Side-chain changes in a minibinder for a Desulfovibrio YhcH/YjgK/YiaL family protein

The target was a YhcH/YjgK/YiaL family protein from Desulfovibrio, or possibly one domain of it: MILDRLENWSRYFSSPLMDQVRACLAGLGPDSALGERPIQDRDAWVNVFEGRLRPLDQALFEAHRIYADVQVVLAGQDSCGWAPLAGLVPQGEYDPAKDVAFFQLPSSPPDFFTLQPGLFAVFFPDDGHLPQIGGPGTVLKAVAKIRVDLLK

The starting design was a minibinder of 66 residues: GKLYEGKANWIGIEVEVEVYIDEEKKKYRLYVNVPGEQKEADTYEELLELLEDYGVDLSNLEEEEV

Predicted complex (target, then binder):
Amino acid sequence: MILDRLENWSRYFSSPLMDQVRACLAGLGPDSALGERPIQDRDAWVNVFEGRLRPLDQALFEAHRIYADVQVVLAGQDSCGWAPLAGLVPQGEYDPAKDVAFFQLPSSPPDFFTLQPGLFAVFFPDDGHLPQIGGPGTVLKAVAKIRVDLLK
Amino acid sequence: GKLYEGKANWIGIEVEVEVYIDEEKKKYRLYVNVPGEQKEADTYEELLELLEDYGVDLSNLEEEEV
């Protein structure tokens, strides 16, 4: 996974596609409208949504197979858990339409970090992630989806 | 106000689903507790598509407009 400041984006990405993703994310703020913003066909898009914070015992780890996540907080904070996918036990099935699978919470506590405005996180397919832990309350988020084979 | 609250089975996971009407913006709002997202729909038809994506049984749903 990656966790860094948005100003450090070029340490990781230098393709025209990822320049467009960065430009979209940089234009978002606390007053941004909810909904999807296309970047390039089914290769990349950005979704802005309001997430509810929830206690750890009401959440499941998630991972994706086709797309990587770039997660940015526009308002509020997101306490996010991380674990390597290889050590997680599946719960339920993979949904190919949403490109998502869920996993049981491990018996030992996962690593946590706080995503706040000005930061970005990247979750690759092997990154189990557990966002929006805490609450009560909400967080305004942008999530970019980019085909893993185009992350350059 | 809340239009719907119920449980569904999505991909082998029991989820809780809530639907609200945002009367001021004339939108429907859907919340699913896993993964903890809110989504919007501009029309009742769009709302039904979202609910079906999460395995909600639509036979008991009633439309209320404001």

The site combined strands and loops of the target. On one side, the binder's Trp10, Ile11 and Ile13 gathered around target Phe102, with hydrogen bonds from Trp10 to target Asp95 and from the Ile11 backbone to target Glu93. On the other, a binder loop ran alongside the target, pairing backbones with Glu50 and Arg52. Every structure and outcome here came from computation, not measurement. Each variant was compared with the parent sequence, meaning the best design up to that point.

1. We begin with Y31F, in the binder's third strand, where Tyr31 rested against target Arg52. The variant ranked about level with the parent sequence. Phenylalanine made the same contact, which suggested that the ring could do this job without its hydroxyl.

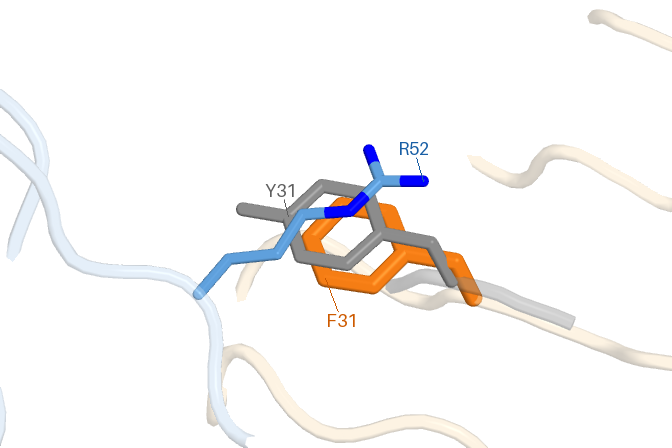
Y31F beside target Arg52, with the old side chain in gray, the new one in orange and target residues in blue. Here and below, any dashes link polar atoms that lie close in one sampled model; the text counts only contacts that most of the models share.

2. Next came E18I, in the second strand, where Glu18 formed a salt bridge with target Arg52. The ranking was essentially unchanged. Isoleucine only grazed the arginine, and binder Tyr20 lost its hydrogen bond to it, while binder Ile13 and Val34 gained packing on target Gly92 and Leu60, respectively. Either the salt bridge was worth little or the new packing made up for it.

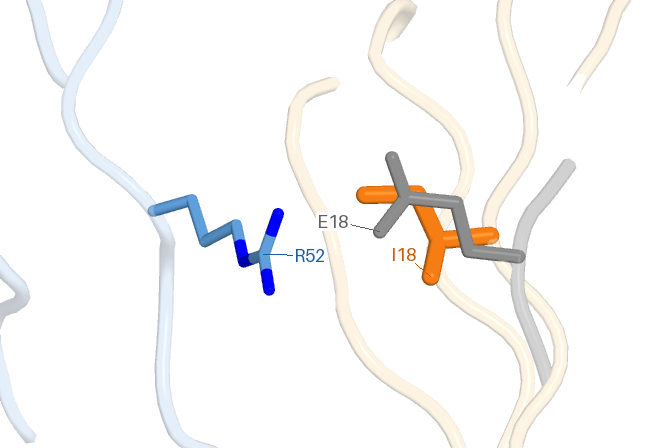
E18I and target Arg52.

3. R29K shortened a third-strand arginine that just brushed target Leu34. This made no real difference to the rank. Lysine held no lasting contact with the target, though binder Gln38 gained a hydrogen bond to target Glu50. Position 29 seemed peripheral.

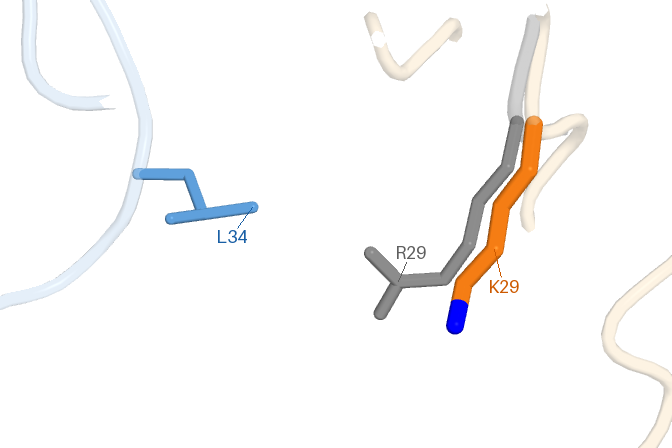
R29K near target Leu34.

4. G36K took us into the loop along the target, where the backbone of Gly36 hydrogen-bonded to the backbone of target Arg52 and to Gln132. The variant ranked far lower, and no reliable binding arrangement emerged. With the backbone so close to the target, there was probably little room for a long side chain.

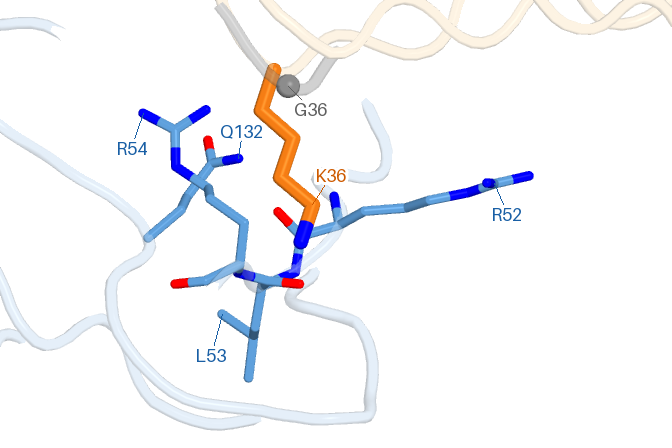
G36K laid onto the parent's pose, with target Arg52, Leu53, Arg54 and Gln132.

5. One residue along, E37M replaced a glutamate lying against target Phe49. It ranked much as the parent sequence did. Methionine lay against the same ring, so the contact apparently needed only the carbon stretch that both side chains offer.

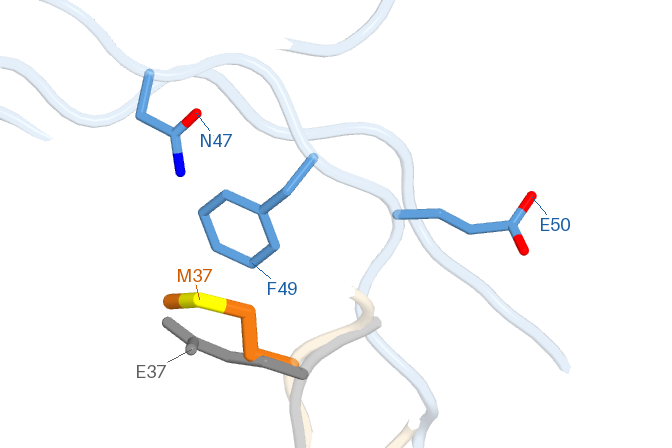
E37M with target Asn47, Phe49 and Glu50.

6. G36P returned to the glycine whose backbone bonded to target Arg52 and Gln132. This variant ranked higher and became the parent sequence. Proline, which has no backbone NH, gave up the Arg52 bond, but it kept the one to Gln132 and nestled against target Arg54, Pro131 and Gln132. Binder Asn33 gained a hydrogen bond to the backbone of target Gln58, and binder Val34 reached target Ala59 and Leu60. Some contacts were lost at binder Tyr20, Pro35 and Glu37. The compact ring probably filled a small space while steadying the loop.

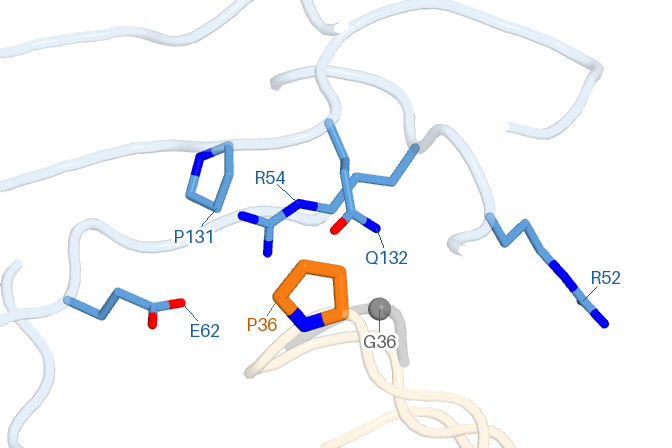
G36P among target Arg52, Arg54, Glu62, Pro131 and Gln132.

7. Over in the binder's helix, Y54L replaced a tyrosine that leaned on target Lys98. The rank fell sharply, and the complex could not be modelled with confidence. Leucine is hydrophobic too, so the loss pointed to something more particular, perhaps the reach of tyrosine or its flat ring against the lysine.

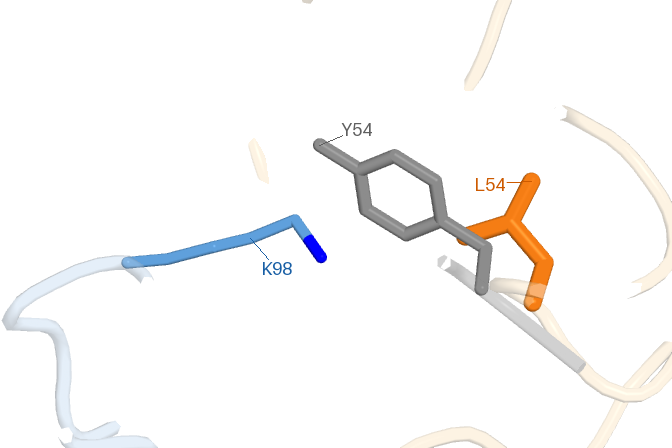
Y54L and target Lys98.

8. Y54D put a negative charge in place of that same tyrosine, next to target Lys98. This variant also ranked far lower, without a dependable pose. An opposite charge evidently could not stand in for the ring. Tyr54 may also have supported the binder's own fold, which would fit both substitutions.

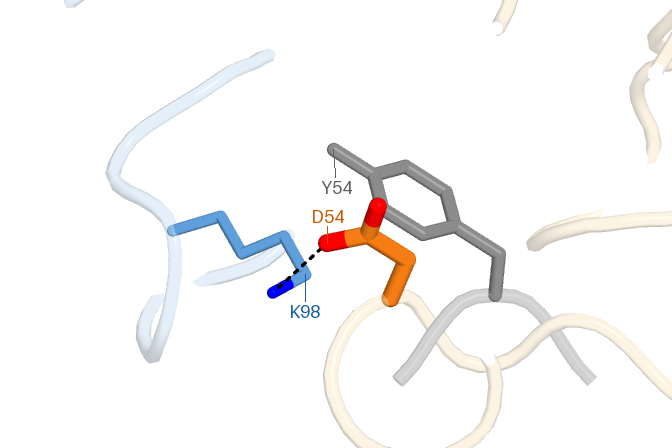
Y54D and target Lys98.

9. P36Y exchanged the proline that sat against target Arg54, Pro131 and Gln132 for a large aromatic residue. It ranked well below the parent sequence, a large drop. Tyrosine still touched Arg54 and Gln132, but the Pro131 contact and the backbone bond to Gln132 were gone, as was binder Asn33's bond to target Gln58. The extra bulk probably unseated the loop.

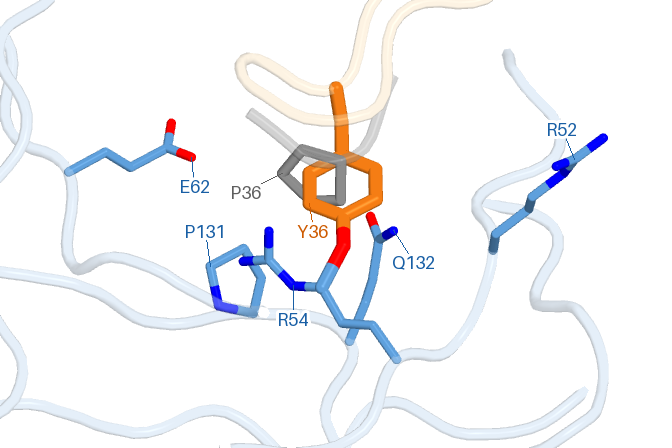
P36Y with target Arg52, Arg54, Glu62, Pro131 and Gln132.

10. P36R placed a long, positive side chain where proline had met target Arg54, Pro131 and Gln132. The result ranked far lower and had no convincing placement on the target. Repulsion from the target's arginines may have contributed, but size was the simpler explanation, since it covered lysine and tyrosine as well.

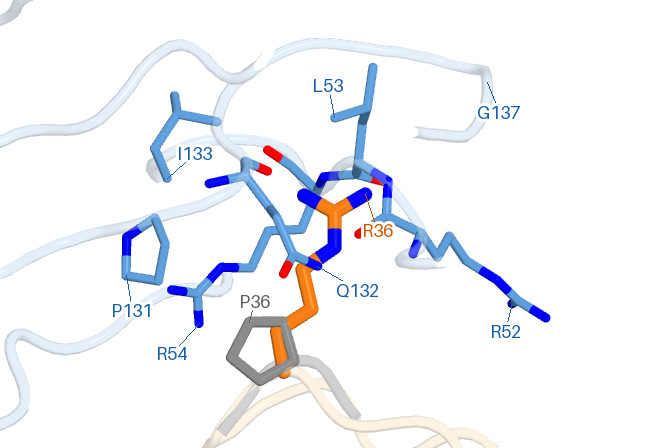
P36R laid onto the parent's pose, with target Arg52, Leu53, Arg54, Pro131, Gln132, Ile133 and Gly137.

11. P35K changed the neighboring proline, which touched target Phe102. The rank held roughly steady. Lysine kept that contact, and binder Ile11 and Ile13 gained packing on target Glu93 and Gly92. Binder Val34 gained a backbone bond to target Arg54, but losses included the bond from binder Asn33 to the backbone of target Gln58. These shifts may have cancelled out.

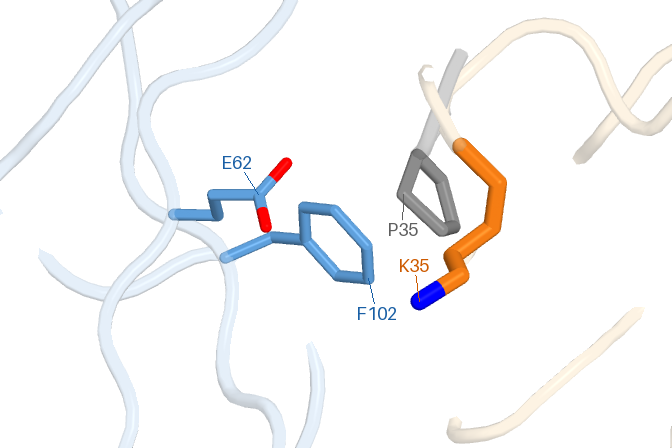
P35K with target Glu62 and Phe102.

12. In the helix, D53W enlarged an aspartate that scarcely reached target Lys98. The variant ranked neither higher nor lower to any real degree. Tryptophan did lie against the lysine, and binder Lys39 gained a salt bridge with target Glu36. However, binder Trp10 lost its hold on target Asp95, and binder Ile11 its backbone bond to target Glu93. The new contacts seemed to come at the expense of old ones.

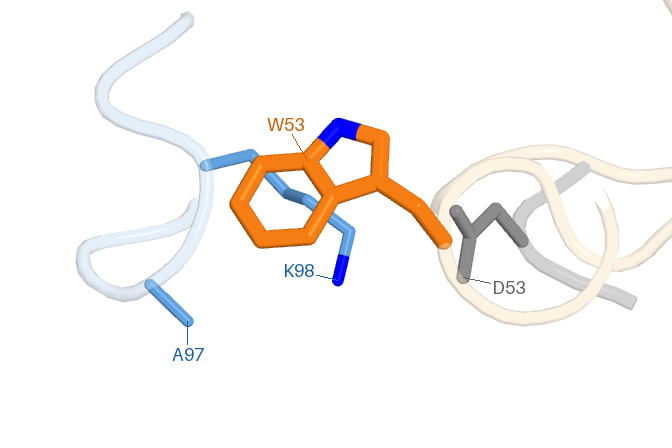
D53W with target Ala97 and Lys98.

13. N33R altered a loop asparagine that bonded to target Arg54 through its own backbone and also to the backbone of target Gln58. It ranked far lower, leaving the binding arrangement uncertain. Arginine was probably too long to reproduce that close polar fit, and it brought a positive charge near Arg54.

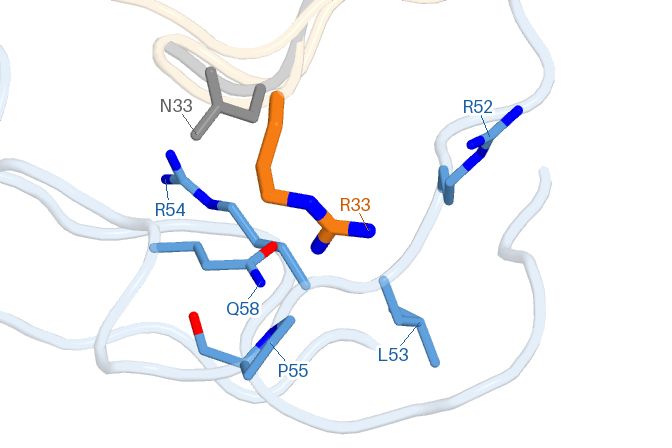
N33R laid onto the parent's pose, with target Arg52, Leu53, Arg54, Pro55 and Gln58.

14. V34A trimmed the loop valine that contacted target Ala59, Leu60 and Phe102. The smaller residue ranked lower. Alanine reached only Phe102, and binder Ile11, Asn33 and Pro36 each lost a hydrogen bond to the target. Binder Tyr31 found new contacts with target Gly51, Arg52 and Gln132, but these apparently could not replace valine's filling of the hydrophobic patch.

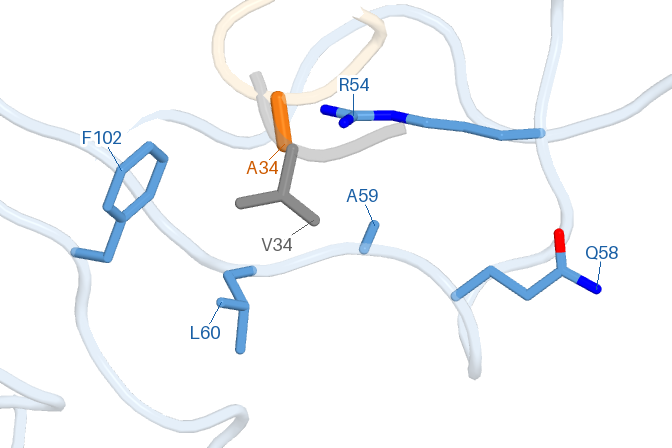
V34A with target Arg54, Gln58, Ala59, Leu60 and Phe102.

15. Y31Q swapped the third-strand ring resting on target Arg52 for a flexible amide. Its rank was far lower. Glutamine still touched the arginine and little else changed, so the contacts did not explain the size of the drop. Since phenylalanine had been tolerated, the ring itself probably mattered, whether for stacking on arginine or for supporting the binder.

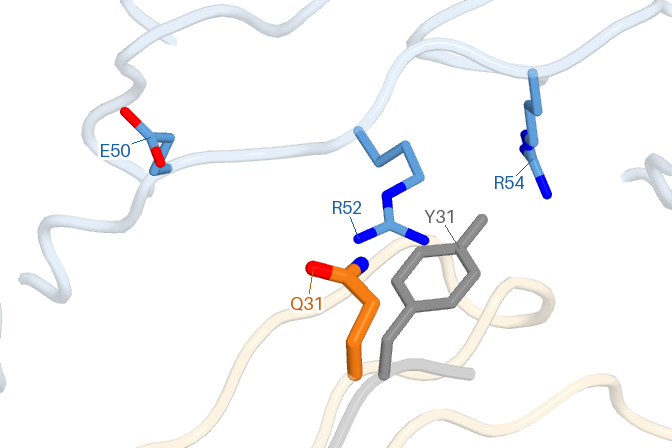
Y31Q with target Glu50, Arg52 and Arg54.

16. P35I put a branched hydrophobic residue where proline touched target Phe102. It ranked higher and was carried forward, together with Pro36, in the new parent sequence. Isoleucine kept the Phe102 contact, and binder Asn33 added a hydrogen bond to target Gln58, although binder Val34 and Pro36 lost some packing. Binder Ile11 and Ile13 gained the same contacts as with lysine, so those alone could not account for the result. Isoleucine may have suited the aromatic surface better while keeping Asn33 in place.

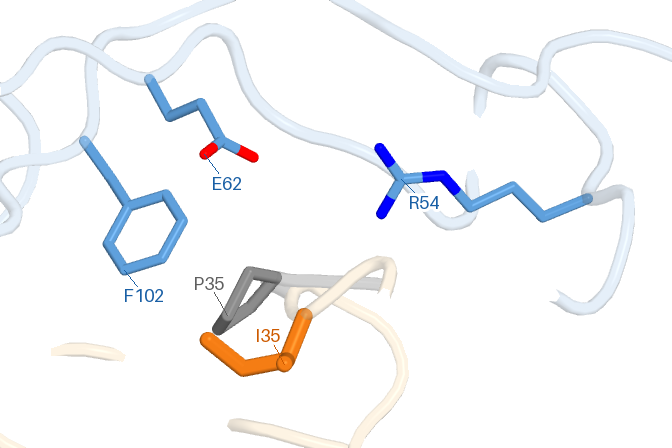
P35I with target Arg54, Glu62 and Phe102.

17. E18Q removed the charge from the second-strand glutamate paired with target Arg52. The variant ranked higher and became the parent sequence. A hydrogen bond replaced the salt bridge, while binder Ile11 lost packing on target Glu93 and binder Asp53 a backbone bond to target Lys98. The contacts offered no clear reason for the gain. Possibly glutamine kept a polar link that isoleucine could not make, while shedding a charge from an already acidic binder.

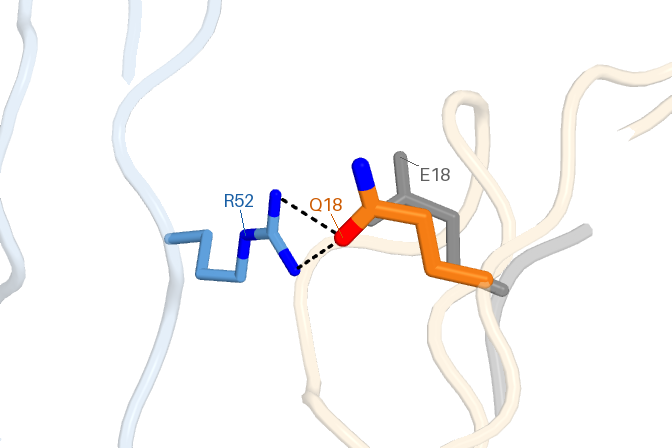
E18Q and target Arg52.

That variant was the best overall. With E18Q, P35I and G36P, it ranked far higher than the starting design, and its interface was predicted with confidence.

Its sequence was: GKLYEGKANWIGIEVEVQVYIDEEKKKYRLYVNVIPEQKEADTYEELLELLEDYGVDLSNLEEEEV

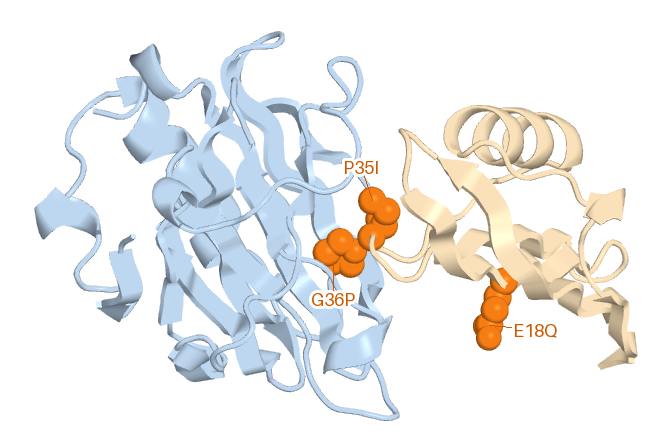
The final complex, with the target in pale blue, the binder in pale orange and the side chains that differ from the start as orange spheres.

So what did this target want from a binder? The predictions favored a hydrophobic cluster around target Phe102 and Leu60, supplied by binder Trp10, Ile11, Ile13 and Val34, although only the valine was varied. Position 34 needed more bulk than alanine, and isoleucine was preferred at 35. Along the loop, the predictions favored a short polar asparagine at 33, bonded to target Gln58, and a compact proline at 36, against target Pro131 and bonded to Gln132. Backbone pairing from binder Ile11 to target Glu93 and from binder Gln38 to target Glu50 flanked these contacts.

Against the target's positive side chains, the predictions favored rings and a neutral amide: tyrosine or phenylalanine at 31 and glutamine at 18 for Arg52, and tyrosine at 54 for Lys98. Binder positions 29, 37 and 53 each tolerated the substitution tried, without benefit. The changes to avoid, by these predictions, were long or bulky side chains at 36, arginine at 33, a smaller residue at 34, and the loss of the aromatic ring at 31 or 54.